The target is a stress responsive protein from Pseudomonadota, and the binder is a 66-residue minibinder.

Target sequence: MILHIVLFTFKDGYSWQSPAALTAEAKSKDHPSHIQEIIAWMTGRNISDRDIAADFAVAGVFTDQAALQRYRVDPDHHVGATLWAKIATWQIIDIDLSADSCGVEGFHALMAVDSDSQD

Starting binder: NSKYDFKLKKLSEEDRERFIRILESMEEAGGPSESAIDALEDLAKDLSDEQKREAYKVLDEEFPFF

Structure prediction before any mutation:
């Protein structure tokens, strides 16, 4: 399995106040309902105030490189890709998870940390 | 243009020529300029999903998005 992560940084003149940013975010959130290759999906806005922080992240899990390639050329993905390309720059990383138990279950284990402990 | 003829068989000759011009404009700009993206969106209105997948595969090889 492959973990595909994209970090977006707004170009000058764009922010979460921009209608174009809200449209791009909404389309990224909508990809799982149209793209069969997506096994698991998350998006999120940056909460850091550090200069090195990106503005938005997308992460998806795919069966293999062939599934990821079908996702990248999917017409639905391309709608999202062109929306982001107008307003942001990006960096990607693809991580091969096939050698460990870090797939969808590994991610769920991180999110399933027992919250019964008192704050 | 012969470099793309074999990769863009599903597109009509007219649509292939439009797509190649878009790729050339991206190369000249050093990436996907806003005008090139707009032209691609206009072209895509005339394409089937199968034609889009073929064109986007070539685009991804030349100017990868994400």
């Amino acid at each position: 399995m492959i973990l595909h992560i994209v970090l977006f940084t707004f170009k000058d003149g764009y922010s979460w106040q921009s209608p174009a940013a809200l449209t791009a975010e909404a389309k990224s959130k909508d990809h799982p309902s149209h793209i069969q290759e997506i096994i698991a999906w998350m998006t999120g806005r940056n909460i850091s105030d550090r200069d090195i922080a990106a503005d938005f992240a997308v992460a998806g899990v795919f069966t293999d490189q062939a599934a990821l390639q079908r996702y990248r050329v999917d017409p639905d993905h391309h709608v999202g890709a062109t929306l982001w390309a107008k307003i942001a720059t990006w960096q990607i990383i693809d991580i091969d998870l096939s050698a460990d138990s870090c797939g969808v279950e590994g991610f769920h284990a991180l999110m399933a940390v027992d919250s019964d402990s008192q704050d | 243009n012969s470099k793309y003829d074999f990769k863009l068989k599903k597109l009509s000759e007219e649509d292939r020529e439009r797509f190649i011009r878009i790729l050339e404009s991206m190369e000249e700009a050093g990436g996907p300029s806003e005008s090139a993206i707009d032209a691609l969106e206009d072209l895509a209105k005339d394409l089937s999903d199968e034609q889009k997948r073929e064109a986007y595969k070539v685009l991804d090889e030349e100017f990868p998005f994400f």

The site combines a largely helical stretch of the target, Y71 to K86, with strand residues including V6, F8 and W90. All structures and binding outcomes here come from computation, not measurement. Each mutant is compared with the parent sequence, the best design so far, and residues belong to the binder unless marked as the target's.

## Mutant 1

Problem: L59 grazes target H78, D60 forms a salt bridge with target R72, and F65 lies against target A81, A85 and W90. Should we expect L59Q+D60V+F65V to boost binding?

Solution: No, expect a steep decline. The mutant finds no reliable placement and is dropped. Losing both a charge pair and an aromatic ring is a plausible cause.

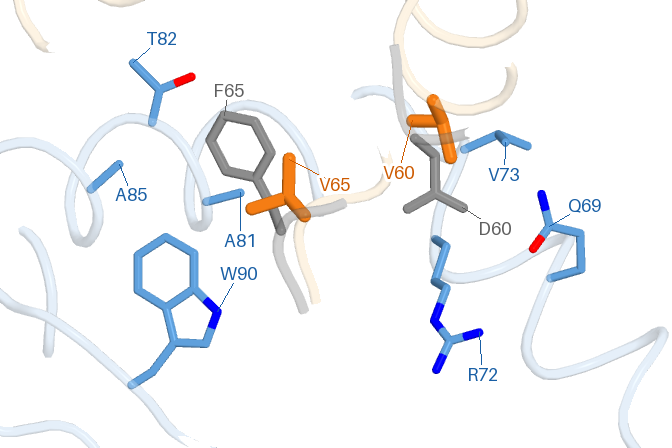
F65V and D60V near target R72, A81, A85 and W90, with old side chains gray, new ones orange and target residues blue. Here and below, any dashes link polar atoms that lie close in one sampled model; some don't hold up in repeat predictions, and the text doesn't count them.

## Mutant 2

Problem: Neither P32, in a loop, nor E34, in helix 3, keeps contact with the target. How would you describe the impact of P32F+E34V on binding?

Solution: Positive, by prediction, and this becomes the parent sequence. F32 reaches target W90 and F65 adds target H78, while V34 makes no lasting contact. Burying one aromatic ring against another may help, though neither replacement is tested alone.

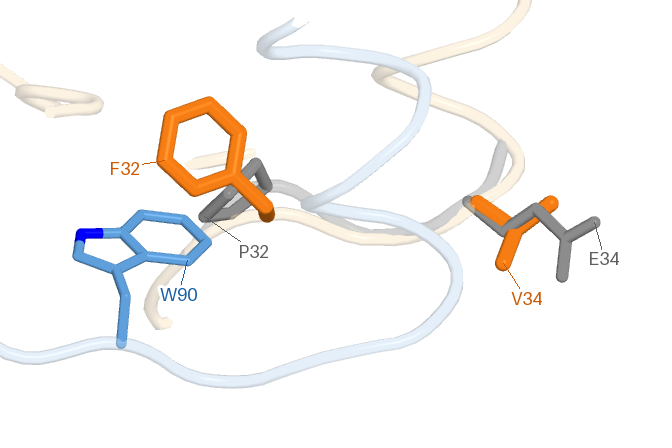
P32F and E34V beside target W90.

## Mutant 3

Problem: S33 has no stable target partner, while D38 pairs with the charge of target K86. Is S33N+D38E an upgrade or a downgrade for binding?

Solution: A predicted upgrade, and both replacements carry forward. N33 remains unengaged and E38 only brushes target K86. The contacts do not explain the gain, but that salt bridge seems dispensable.

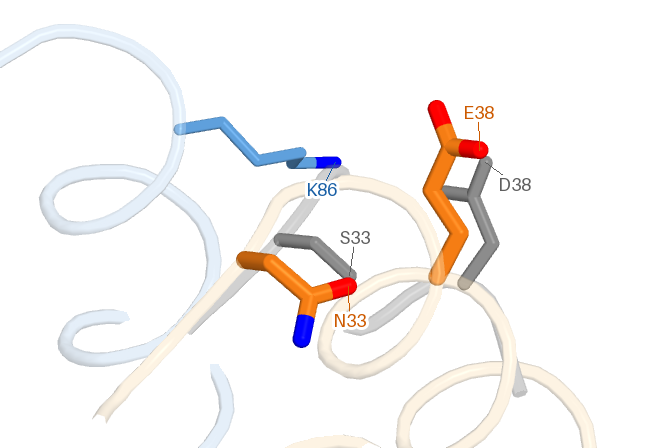
D38E and S33N with target K86.

## Mutant 4

Problem: M26 in helix 2, K45 in helix 3 and F63 in the terminal loop all lack steady target contacts. Does M26F+K45E+F63H strengthen or weaken the complex?

Solution: It strengthens the modelled complex and becomes the parent sequence. None of the new residues engages the target, but V34 now meets target K86 and the F65 backbone hydrogen-bonds to target W90. The benefit may be indirect, through how the binder presents its interface.

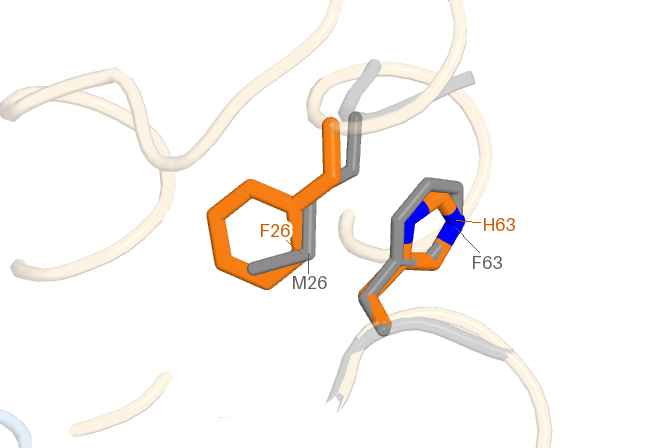
M26F and F63H, with no target residue close enough to draw.

## Mutant 5

Problem: In helix 4, D49 rests on target P75 and K57 skims target V73. How would you rate D49Y+K57V for binding?

Solution: Neutral, most likely, so the parent sequence stays. Y49 keeps target P75, V57 settles against target V73, and L59 closes on target H78. Extra nonpolar contact here apparently adds little.

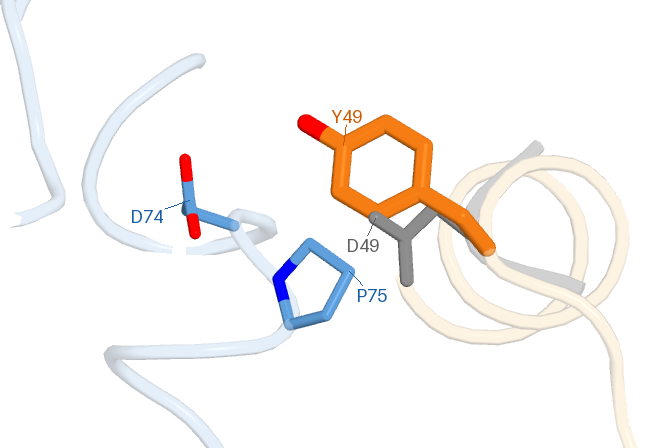
D49Y near target D74 and P75.

## Mutant 6

Problem: E38 brushes target K86, E41 hydrogen-bonds to target T82 and salt-bridges K86, and Y56 covers target V73, P75 and H78. Is binding preserved in E38Q+E41G+Y56D?

Solution: No, it is predicted to fall sharply, with no dependable docking. Glycine removes the polar contacts and can loosen a helix, while aspartate puts charge where a ring covered largely nonpolar surface. Either could be responsible.

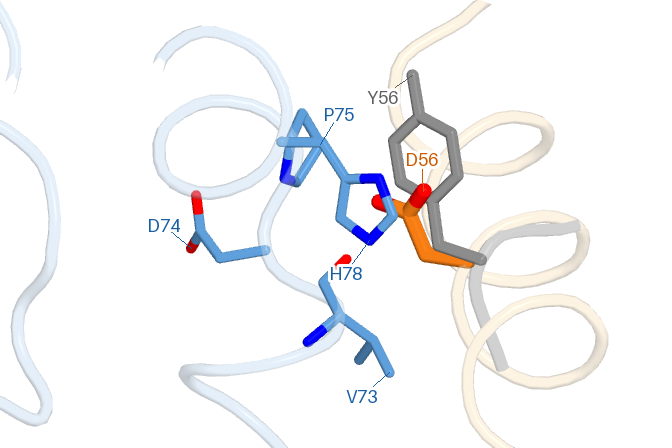
Y56D, laid onto the earlier design's pose, with target V73, P75 and H78.

## Mutant 7

Problem: E41 holds target T82 and K86, while F65 spans target H78, A81, T82, A85 and W90. Should we expect E41R+F65R to boost binding?

Solution: No, expect a large loss. The model cannot place this mutant confidently. R41 would face a like charge in target K86, and R65 would bring charge to a mostly hydrophobic patch.

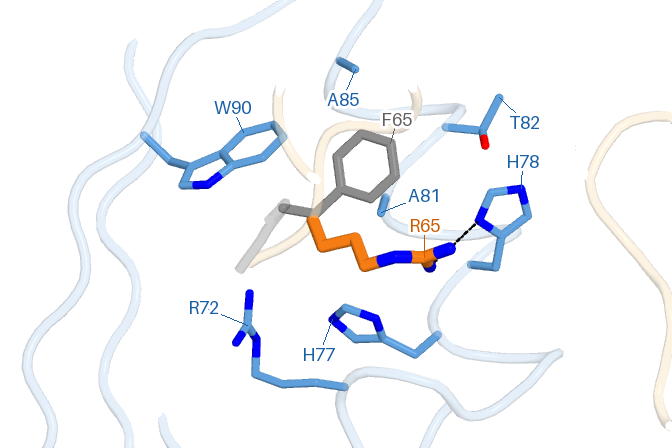
F65R among target H78, A81, T82, A85 and W90.

## Mutant 8

Problem: E41 engages target T82 and K86, D49 touches target P75, and F66 fills a pocket lined by target V6, F8, H77, A81, W84 and W90. What is the impact of E41D+D49Q+F66Q on binding?

Solution: Strongly negative, most likely. D41 keeps the hydrogen bond and salt bridge, and Q49 keeps its contact. Q66 hydrogen-bonds to the target A81 backbone but stops packing against target H77 and W84. F65 also lets go of target W90, and V34 of target K86. A polar amide probably replaces the buried ring poorly.

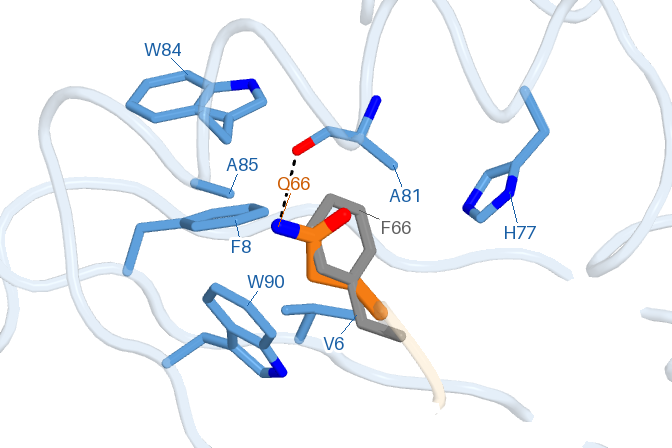
F66Q with target V6, F8, H77, A81, W84 and W90.

## Mutant 9

Problem: D60 salt-bridges target R72 and touches V73, while F66 occupies the target pocket. Is D60T+F66W an upgrade or a downgrade for binding?

Solution: A major predicted downgrade, without a trustworthy pose. Threonine cannot supply the charge pair, and tryptophan may be too bulky for the pocket.

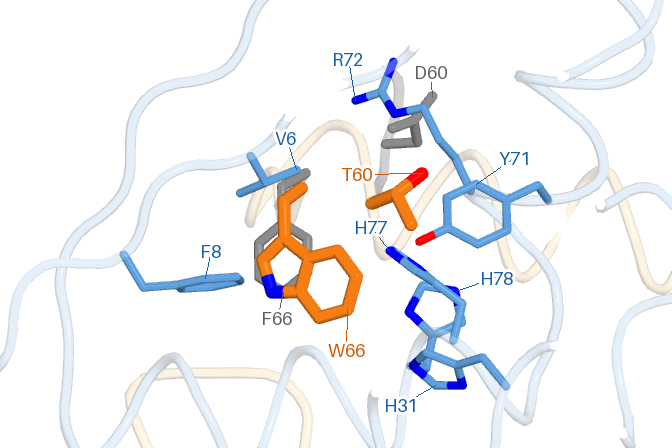
F66W and D60T near target V6, F8, R72 and H77.

## Mutant 10

Problem: E41 pairs with target K86, K52 leans on target P75, and F66 sits in the pocket. Does E41Q+K52V+F66V strengthen or weaken the complex?

Solution: It weakens it greatly in the prediction, leaving no settled placement. Glutamine gives up the charge, and valine probably underfills the pocket, though the effects cannot be separated.

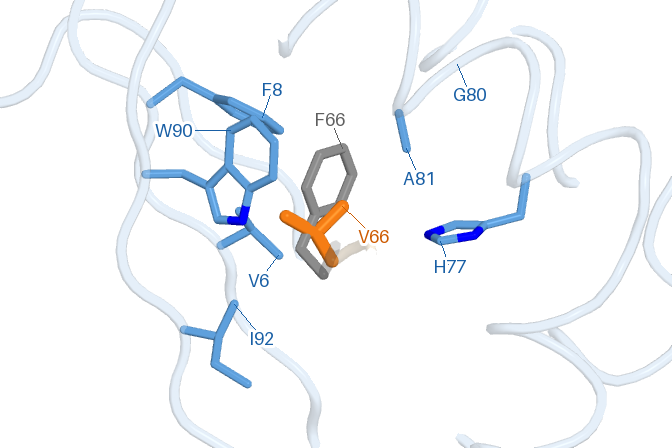
F66V with target V6, F8, H77 and W90.

## Mutant 11

Problem: K52 contacts target P75, and L59 just reaches target H78. How would you rate K52R+L59V for binding?

Solution: Very harmful, most likely. R52 retains target P75 and V59 lies against target H78, while D49 slips off target P75. These modest shifts hardly explain so large a drop.

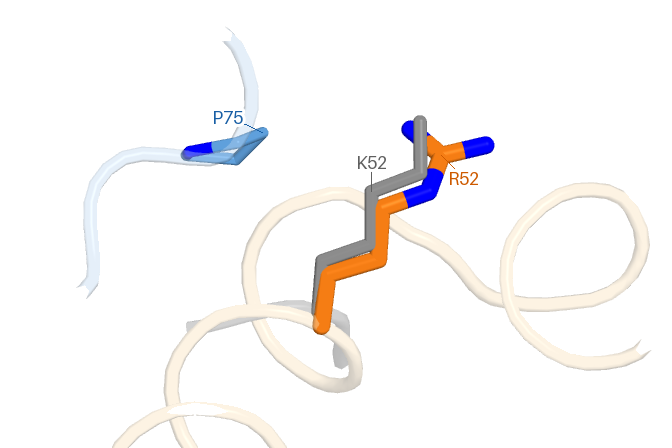
K52R beside target P75.

## Mutant 12

Problem: V34 rests against target K86, and K57, within helix 4, skims target V73. Is binding preserved in V34Q+K57P?

Solution: No, predicted binding is greatly reduced and the pose is uncertain. Proline lacks the backbone NH that a helix needs, so it may distort the segment carrying Y56 and D60.

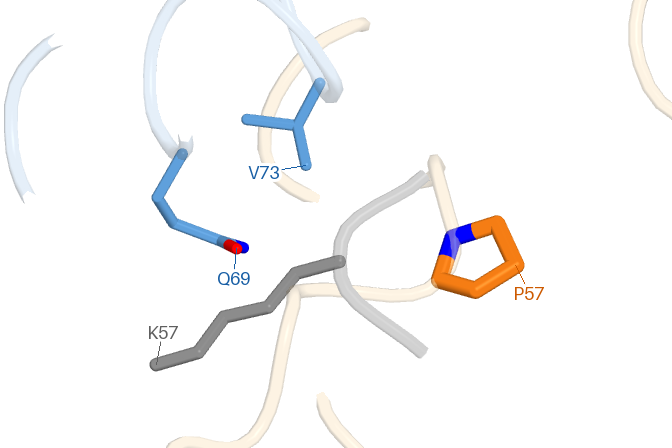
K57P, laid onto the earlier design's pose, near target Q69 and V73.

## Mutant 13

Problem: P64 grazes target W90, and F65 covers the target patch from H78 to W90. Should we expect P64K+F65I to boost binding?

Solution: No, expect a marked decline. K64 still grazes target W90, but I65 keeps only target H78. F32 gains target A85, while V34 loses target K86. Hydrophobicity alone seems insufficient at position 65, where a flat ring covers more surface.

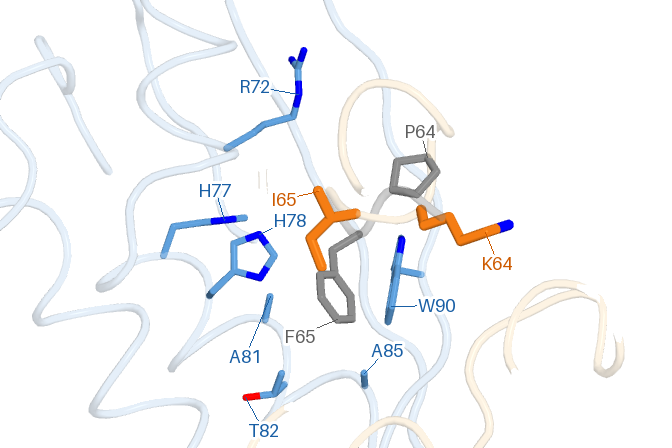
F65I and P64K with target H78, A81, A85 and W90.

## Mutant 14

Problem: F32 lies against target W90, while E38 and K57 lightly touch target K86 and V73, respectively. What is the impact of F32L+E38N+K57A on binding?

Solution: Negative, most likely. L32 still meets target W90, N38 hydrogen-bonds to target K86, and A57 remains marginal. Leucine may suit the tryptophan less well than a ring does, but the contacts leave the cause open.

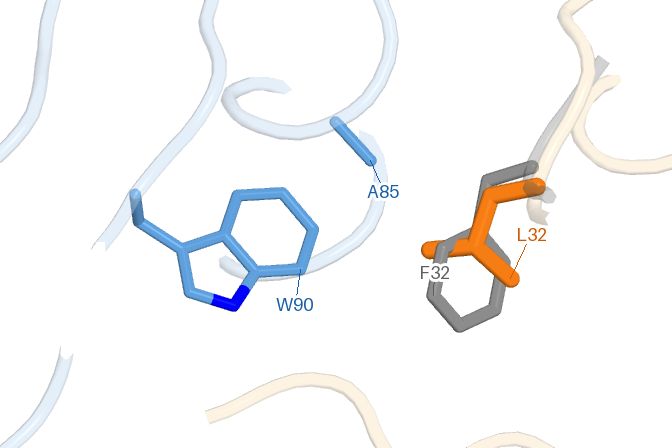
F32L near target A85 and W90.

## Mutant 15

Problem: V34 touches target K86, while K52 and R53 both contact target P75. Is V34E+K52Y+R53W an upgrade or a downgrade for binding?

Solution: A severe predicted downgrade, with no convincing docked arrangement. Two large rings may crowd target P75, and E34 restores a starting residue that made no steady contact.

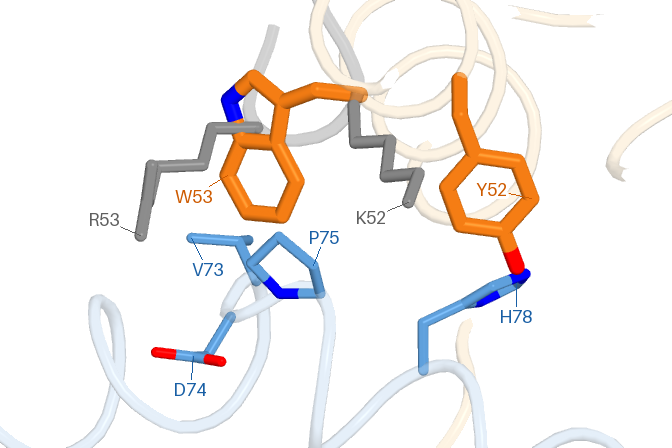
R53W and K52Y around target V73, D74, P75 and H78.

## Mutant 16

Problem: V34 meets target K86, I37 sits against target T82, A85 and K86, and R53 touches target P75. Does V34I+I37V+R53E strengthen or weaken the complex?

Solution: It weakens the modelled complex considerably. I34 and V37 keep the same partners and L59 gains target H78, but E53 disengages and D49 loses target P75. Repulsion from target D74, which R53 salt-bridged in the starting design, is a possible cause.

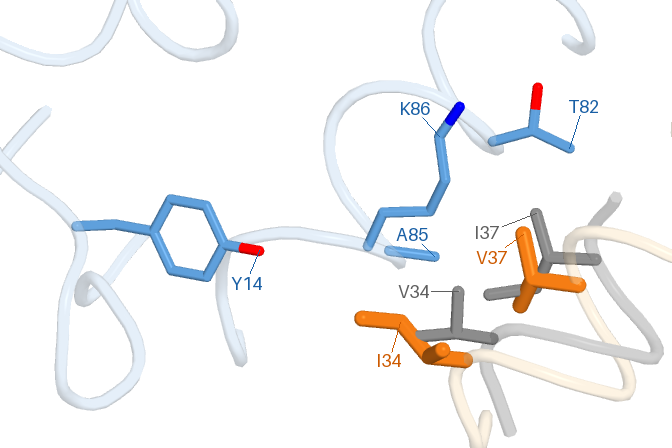
I37V and V34I with target T82, A85 and K86.

## Mutant 17

Problem: V34 contacts target K86, and F66 fills the pocket, its backbone hydrogen-bonded to target H77. How would you rate V34D+F66Y for binding?

Solution: Harmful, most likely. D34 only skirts target K11 and K86. Y66 keeps the pocket packing but trades the target H77 bond for bonds to the target G80 and A81 backbone. F65 loses target T82 and its bond to target W90. Accommodating the hydroxyl may shift the tail, although V34D could also contribute.

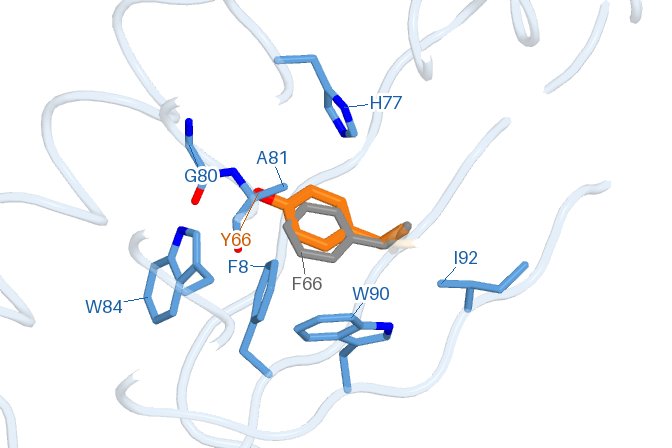
F66Y with target F8, H77, G80, A81 and W84.

## Mutant 18

Problem: I37 lies against target T82, A85 and K86, and F66 occupies the pocket. Is binding preserved in I37D+F66L?

Solution: No, it is expected to drop steeply, and no reliable pose emerges. Aspartate puts charge into a nonpolar contact, and leucine may fit the aromatic-lined pocket poorly.

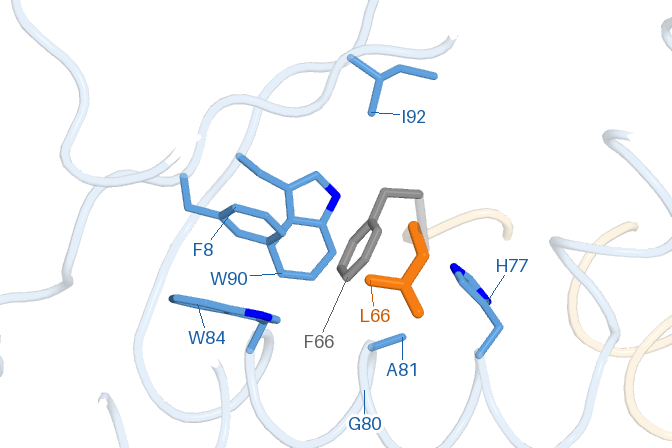
F66L with target F8, H77, W84 and W90.

## Mutant 19

Problem: E13 in helix 2 and S35 in helix 3 make no sustained target contact. Should we expect E13P+S35E to boost binding?

Solution: No, expect essentially no change, so the parent sequence stays. Neither new residue engages the target. Proline is probably tolerated because position 13 lies near the start of its helix, away from the interface.

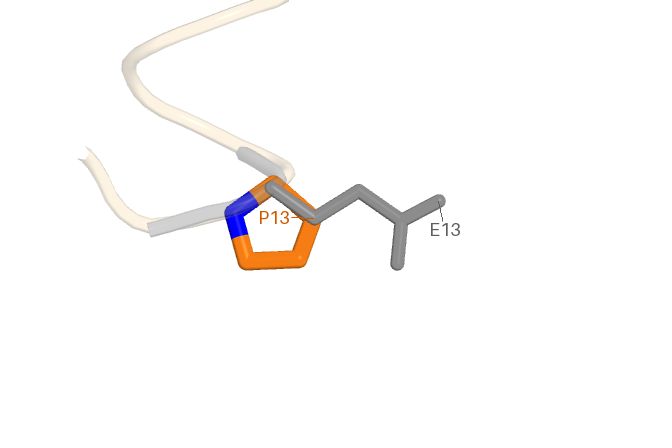
E13P, with no target residue close enough to draw.

## What the target wants

The best design is mutant 4, which carries M26F+P32F+S33N+E34V+D38E+K45E+F63H. It is predicted to bind far better than the start, with a confidently modelled interface.

Final binder: NSKYDFKLKKLSEEDRERFIRILESFEEAGGFNVSAIEALEDLAEDLSDEQKREAYKVLDEEHPFF

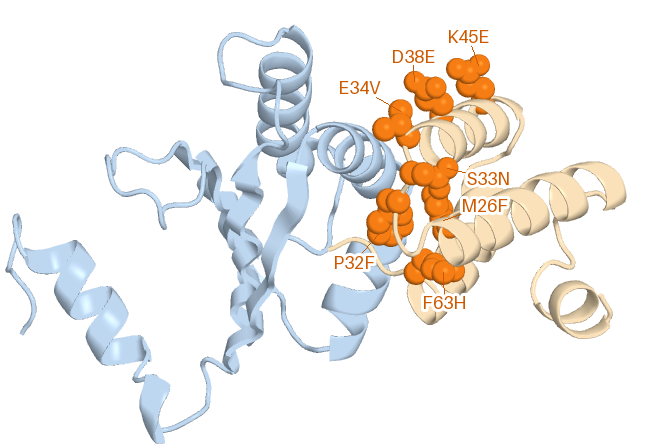
The final complex, with the target pale blue, the binder pale orange and side chains that differ from the start as orange spheres.

Because replacements always come in groups, preferences at single positions are inferences. The predictions favor phenylalanine at both terminal positions: F66 in the pocket around target V6, F8, H77 and W84, and F65 across target A81, A85 and W90. Every mutant altering either fares worse, and the one with tyrosine at 66 loses least. A further ring at 32 appears to suit target W90.

Along the target's helical stretch, the predictions favor nonpolar V34 and I37 near target K86, Y56 over target V73, P75 and H78, and K52 and R53 beside target P75. Acidic E41 and D60 complement target K86 and R72. Positions 13, 35, 49 and 57 tolerate some change.

They argue against polar or aliphatic replacements for the terminal rings, tryptophan at 66, loss of the acids at 41 and 60, negative charge at 37, 53 or 56, and proline within helix 4.